Q: The target is the flagellar protein FliJ from Parasphingorhabdus: MKRQLSTPRRILKIRETLRKAAIGRAMAADAQVQSLEKQSTNLNSLRLTMFENADCSAAQSLAARMELGNRLLGAGEQVERAVTDARQAAAEQDRQRIAAHLDRDVMQRFVERKAAGLEQQQDRRNAANLPFRRFRKPR

The starting design is a 64-residue minibinder: MGKSKKDKKDEKEAKEEKEELKKLLKKVLYFALDIYREDVKAGGKPSEKLKIILDLLKSIYAQL

This is the structural model for those sequences.
Amino acid sequence: MKRQLSTPRRILKIRETLRKAAIGRAMAADAQVQSLEKQSTNLNSLRLTMFENADCSAAQSLAARMELGNRLLGAGEQVERAVTDARQAAAEQDRQRIAAHLDRDVMQRFVERKAAGLEQQQDRRNAANLPFRRFRKPR
Amino acid sequence: MGKSKKDKKDEKEAKEEKEELKKLLKKVLYFALDIYREDVKAGGKPSEKLKIILDLLKSIYAQL
């Protein structure tokens, strides 16, 4: 009885492990997006405050700060590309998470149906055996 | 699953883009460090915003 369920239950356990791994990857991808988004926002804010308040009166220092602002703008544009790429990767991991969940759910339902069927088969076998009390004569 | 030619091309392009971003961030970081060093040589205190910018650039670089 339980040996007929051993392979389906082993496959279910494998799919549960795969589902958990997919959740972990999806969570890591979401964390990457959130971190890059925060860093991009911070970079842009710091760039803008550099133009609002010059701390130094020397023309050379002002020129250097203006050039840094231009370079920060370029870096910010490239970080935004990295944000877009991270969002696409997170969307892919979310699709993989959903697929792994469905795969596990399908297998769980199969195991449940097989277990119920075997239980029903055993109940019919037990009922058929009740009217016949087995007693074999030694000979 | 085996990787297709399209998947390998996409991975190469992504790696190249990541390396280009790292190079850009490094150049901006060194430029900001030069400004910081000139502020210290002049005997003034470096801007707190400049220190925050340096830390942020290092953080982004490390995440890539």

How does it sit on the target?

A: It lays two helices against a mostly helical site. From its first helix, L21, L24, V28, F31, A32 and I35 cover the target between A64 and Q78. From its second, I52, I53, L56, L57 and I60 meet a largely nonpolar surface including target L43, L46, L72 and V79. Binder S59 and Q63 both hydrogen-bond to target Q39. All structures and changes in binding here are predicted, not measured.

Q: What do the edits K27->Q, L50->W and L56->A do?

A: They bring a large predicted loss, so the start remains the working design. Binder K27 and L50 only graze the target, whereas L56 rests against target Q39, N42 and L43. Alanine may leave a gap and tryptophan may crowd its surroundings, but the variant cannot be placed reliably.

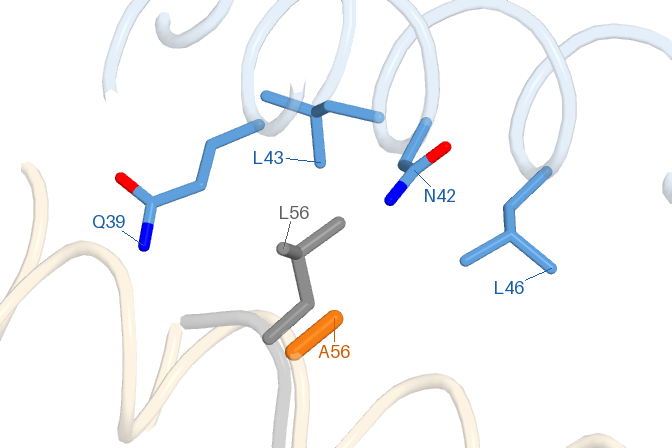
L56->A is overlaid on the starting pose near target Q39, N42, L43 and L46, with the old side chain gray, the new orange and target residues blue. Throughout, dashed lines are the polar contacts of just the one model drawn; the description keeps to bonds found in a majority of the models.

Q: And K49->H with I60->Q?

A: The modelled interface deteriorates sharply, leaving no dependable pose. Binder K49 originally leans on target T49, and I60 on target Q39 and V79. Polar glutamine may suit that valine poorly, though the shorter histidine could also matter.

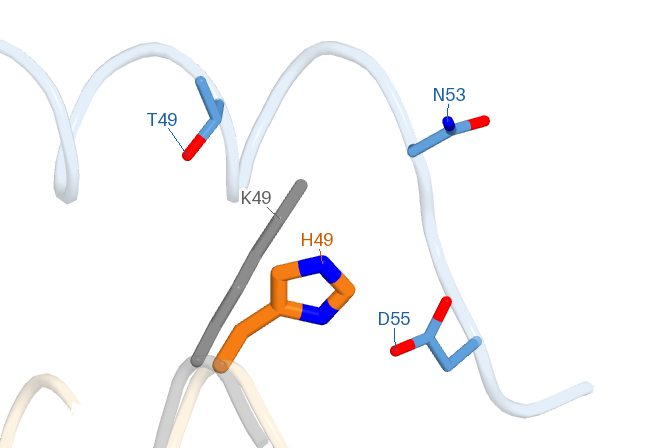
K49->H is overlaid on the starting pose near target T49, N53 and D55.

Q: What about L25->R, A32->G and L56->Y?

A: These are predicted to impair binding severely, and the new contacts are uncertain. Arginine puts a charge near target A75, glycine removes a methyl group touching target L68 and may loosen the helix, and tyrosine adds bulk beside target L43. Any of these could contribute.

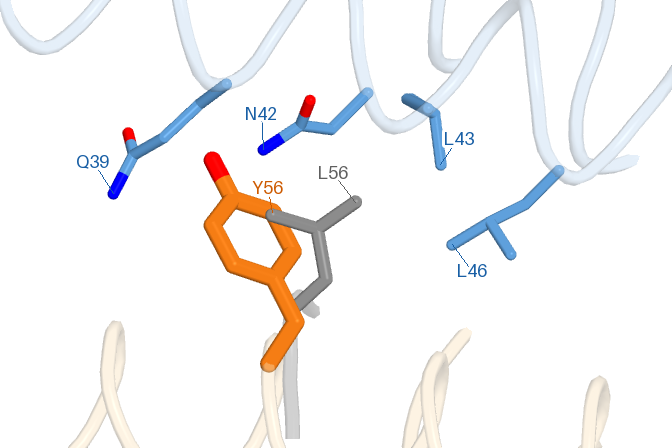
L56->Y is overlaid on the starting pose near target Q39, N42 and L43.

Q: How do L21->H and L24->A fare?

A: Predicted binding is essentially unchanged, and neither edit is kept. Both positions still touch target Q78, and histidine also reaches target R81. Alanine loses target A75, but binder L25 and V28 take up that contact, perhaps compensating.

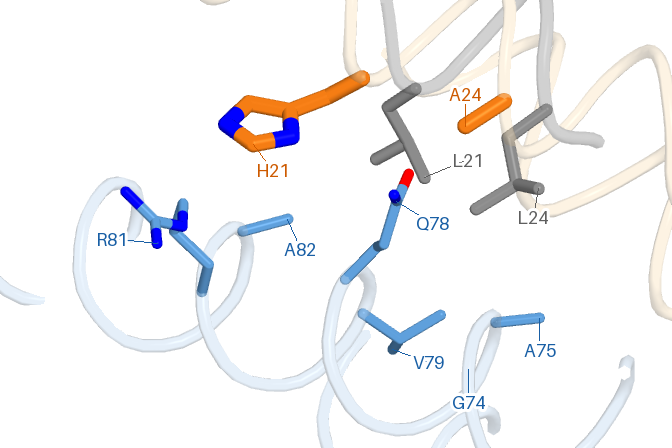
L21->H and L24->A appear with target A75, Q78 and R81.

Q: What follows from L24->M, L56->M and I60->A?

A: A large predicted loss, with no trustworthy placement. Flexible methionines replace leucines lying against target Q78 and L43, while alanine probably cannot reach target V79 as isoleucine does. Their effects cannot be separated.

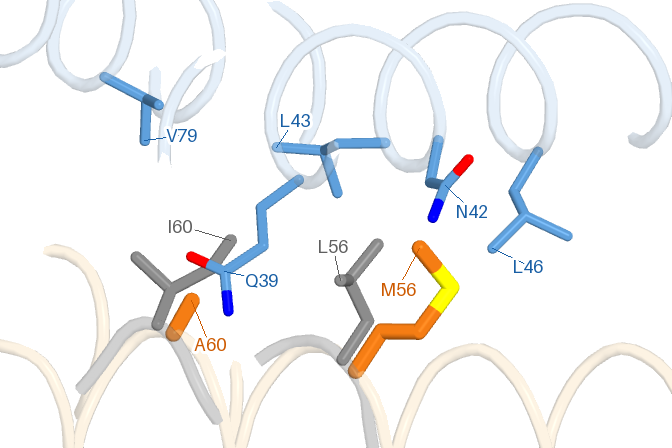
L56->M and I60->A are overlaid on the starting pose near target Q39, L43 and V79.

Q: And V28->I, A32->V and I60->M?

A: The modelled interface deteriorates greatly. The original residues meet target R71, L68, and the Q39 and V79 pair, respectively. Each replacement is bulkier or longer, so crowding is plausible, but there is no reliable pose to confirm it.

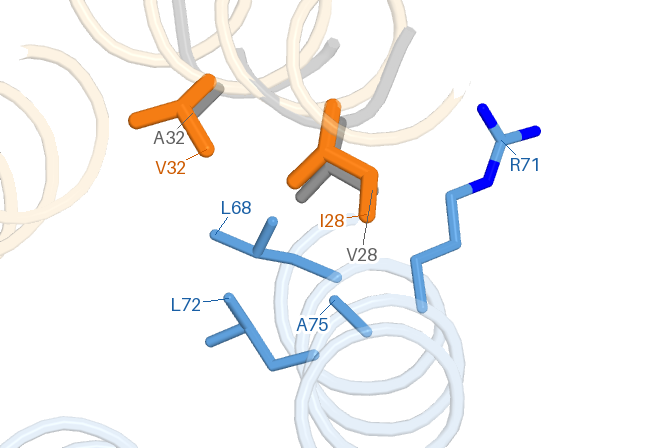
V28->I and A32->V are overlaid on the starting pose near target L68 and R71.

Q: What happens with A14->Q, S47->D and L50->I?

A: This variant gives a predicted gain and becomes the working design. In the binder's loop, S47 only brushes target R65, whereas negatively charged D47 settles against it in a salt bridge. Binder K49 also gains a salt bridge, to target E52. Binder Q14 newly grazes target D85, and position 50 trades a faint contact with target L68 for one with R65. Charge pairing is a likely explanation, although no edit is isolated.

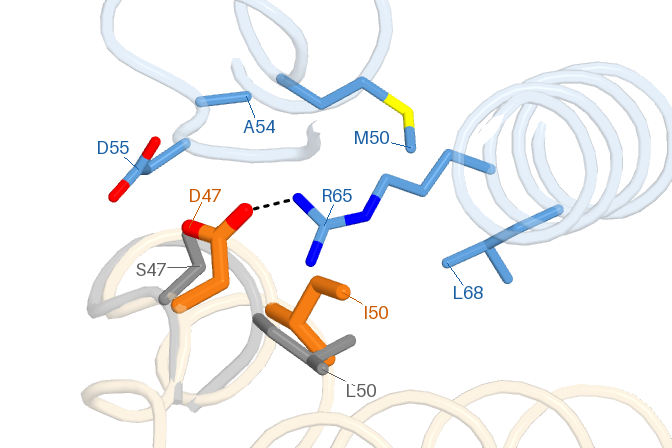
S47->D and L50->I appear with target R65 and L68.

Q: From there, what about L21->I and L24->I?

A: The modelled interface improves, and both edits join the working design. Binder position 21 keeps target Q78 and exchanges V79 for R81 and A82; position 24 keeps Q78 but releases A75. Binder L25 now meets target A75 and V79, and V28 gains target A75, though binder V28 and L57 loosen from target L72. Isoleucine branches nearer the backbone than leucine, which may seat this helix better.

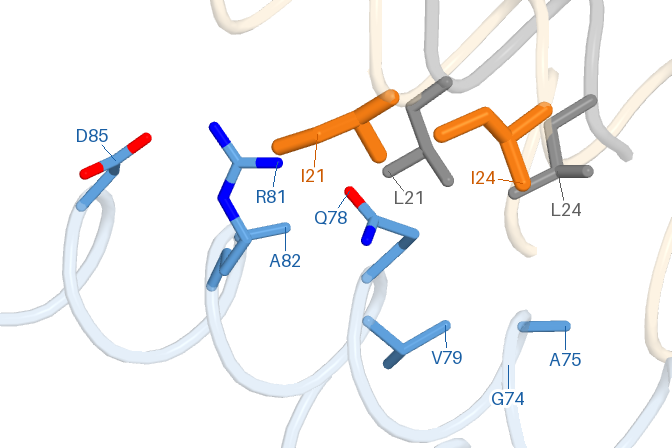
L21->I and L24->I appear with target A75, Q78, R81 and A82.

Q: How do I60->V and L64->I compare?

A: Predicted binding stays about level, so the working design stands. Valine loses target V79 but remains against Q39, adding a backbone hydrogen bond to it. Binder position 64 keeps target A82 and loses L36. These modest nonpolar swaps seem tolerated together.

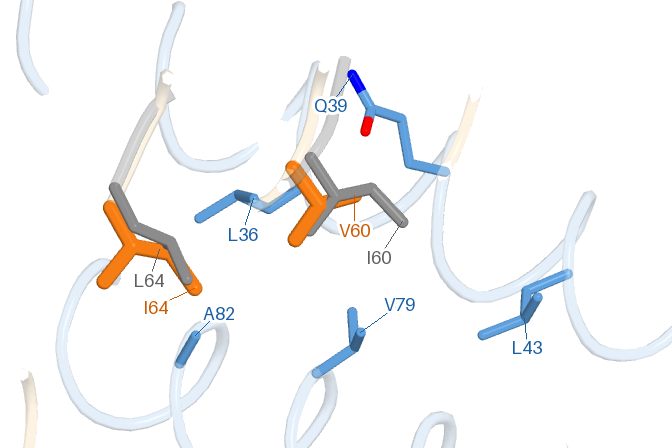
I60->V and L64->I appear with target L36, Q39, V79 and A82.

Q: What do E17->Q and K49->S do?

A: They cause a large predicted loss, and the binder shifts. Glutamine gives up a salt bridge to target R81, instead touching target A82 and hydrogen-bonding to D85. Serine loses lysine's hydrogen bond to the backbone of target T49 and its contact with target M50, perhaps because it is too short.

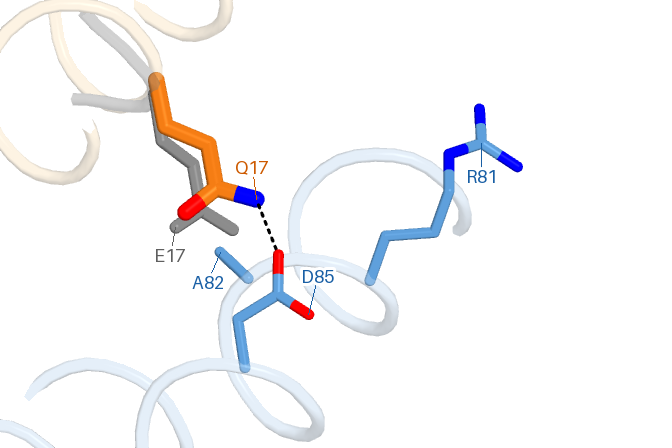
E17->Q appears near target R81, A82 and D85, with the earlier binder overlaid on the new pose.

Q: And E20->A, V28->M and A32->L?

A: They are predicted to impair binding. Binder position 20 has no lasting contact either way. Methionine keeps target R71 but trades A75 for L72. Leucine, despite its size, only skims target L68, where alanine sits snugly, suggesting that this spot favors a small side chain.

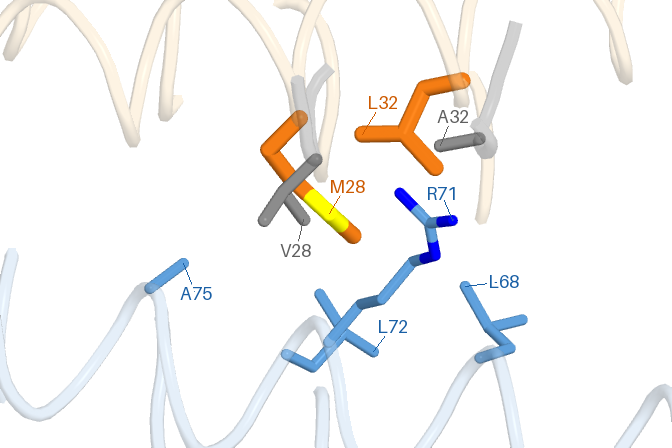
V28->M and A32->L appear with target L68, R71, L72 and A75.

Q: What about K3->L with E17->Q?

A: There is no appreciable predicted change, and neither is kept. Binder position 3 stays off the interface. Glutamine still touches target R81, losing the salt bridge but replacing a like-charge approach to target D85 with a hydrogen bond. That apparently even trade points to K49->S as the likelier cause of the loss when it accompanies E17->Q.

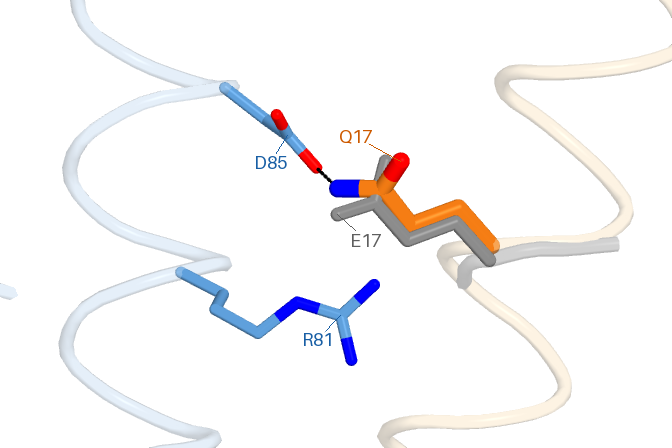
E17->Q appears with target R81 and D85.

Q: How do V28->I, I60->V and Q63->N fare?

A: The modelled interface deteriorates. Isoleucine trades target A75 for L72, and valine trades target V79 for L43. Binder Q63 hydrogen-bonds to target Q32, S35 and Q39, but the shorter asparagine makes only a backbone hydrogen bond to S35. New contacts near the binder's N-terminus apparently do not compensate.

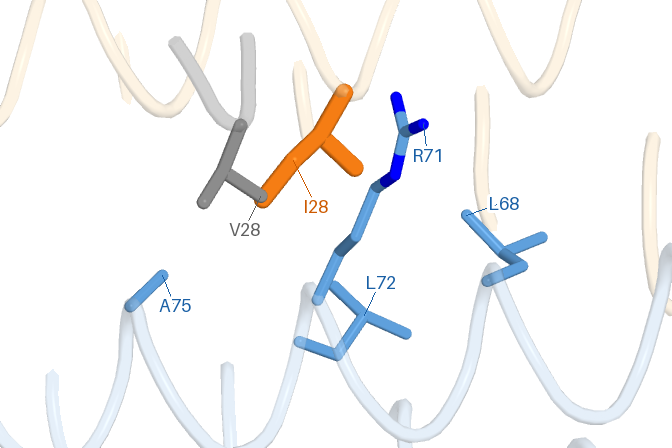
V28->I appears with target R71, L72 and A75.

Q: And D47->E with L56->V?

A: The predicted loss is large, and the binder's placement becomes uncertain. Glutamate keeps the charge that pairs with target R65 but adds length, while valine shortens the side chain facing target Q39, N42 and L43. Reach may matter as much as chemical class.

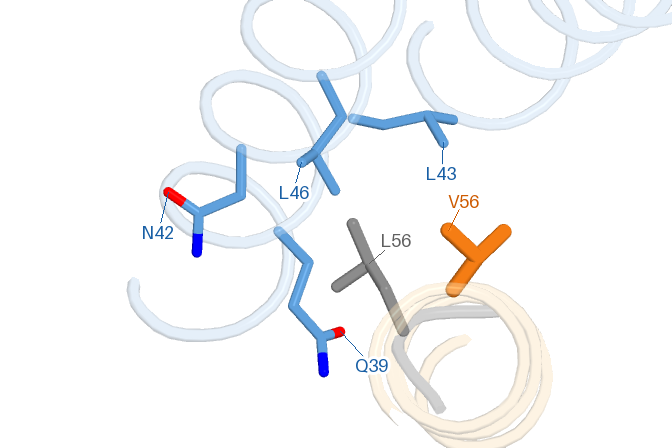
L56->V is overlaid on the working design's pose near target Q39, N42 and L43.

Q: What comes of L25->A and F31->L?

A: They are predicted to impair binding greatly, with no credible pose. Binder L25 covers target A75 and V79, and the ring of F31 spans target E67, L68 and R71. Shrinking both probably removes too much contact surface.

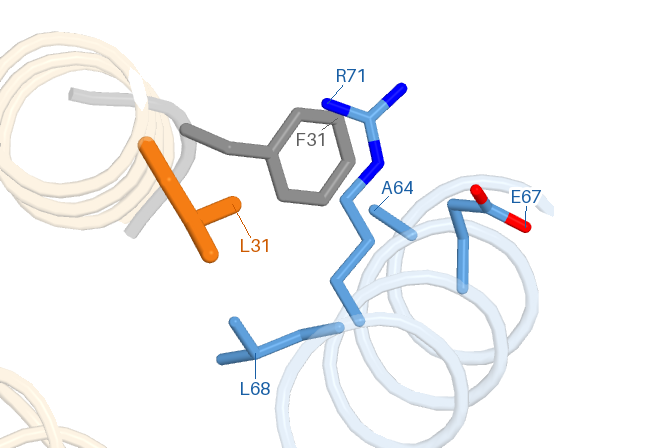
F31->L is overlaid on the working design's pose near target E67, L68 and R71.

Q: What about L57->V and Q63->N?

A: The modelled interface deteriorates sharply, and the pose moves. Binder position 57 touches the target only lightly before and after. Asparagine loses glutamine's hydrogen bonds and merely grazes target Q39. Both variants containing Q63->N lose ground, which suggests that glutamine's length matters, though neither isolates it.

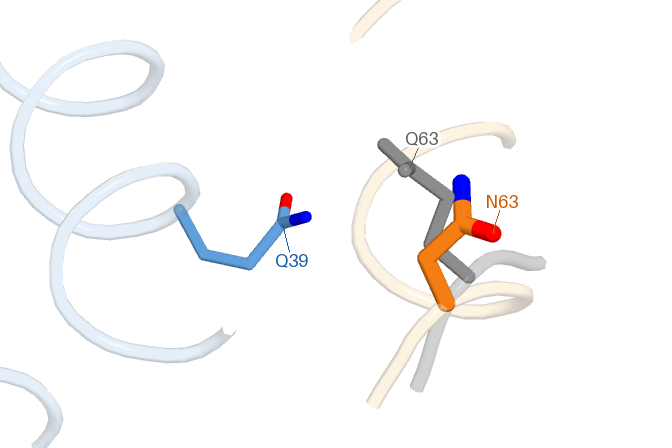
Q63->N appears near target Q39, with the earlier binder overlaid on the new pose.

Q: And D39->A with I53->M?

A: The result is a predicted loss. Alanine removes a salt bridge to target R65. Methionine keeps target L46 and L72 and adds M50 and L68, while binder A32 loses its contact with L68. The extra reach may displace a useful contact, or simply fail to offset the missing charge.

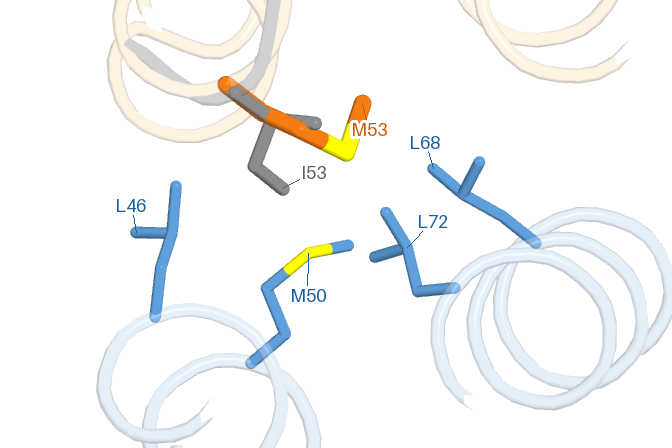
I53->M appears with target L46, M50, L68 and L72.

Q: Which design comes out best overall?

A: The working design carrying A14->Q, L21->I, L24->I, S47->D and L50->I, which shows a large predicted gain over the start and a confidently modelled interface. Its sequence is: MGKSKKDKKDEKEQKEEKEEIKKILKKVLYFALDIYREDVKAGGKPDEKIKIILDLLKSIYAQL

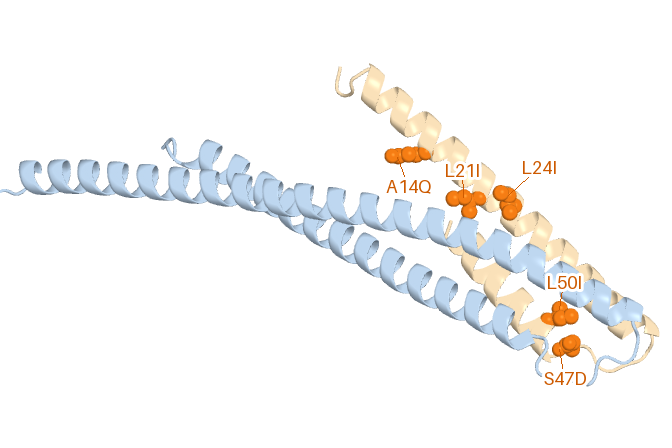
The whole final complex shows the target in pale blue and the binder in pale orange, with side chains that differ from the start as orange spheres.

Q: What does this target want from a binder?

A: The predictions favor a closely fitted nonpolar face, though combined edits leave individual roles inferred. On the binder's first helix, that means isoleucines at 21 and 24 near target Q78, leucine at 25, compact V28 and A32, and aromatic F31 across target E67, L68 and R71. On the second, it means I53 against target L46 and L72, L56 against target L43, and a branched nonpolar residue at 60.

Around that face, they favor polar side chains with suitable reach: binder D39 and D47 pairing with target R65, K49 reaching the backbone of target T49, and Q63 bonding to target Q32, S35 and Q39. They argue against replacing binder L56, enlarging V28 or A32, trimming L25 and F31, shortening K49 or Q63, or removing negative charge beside target R65.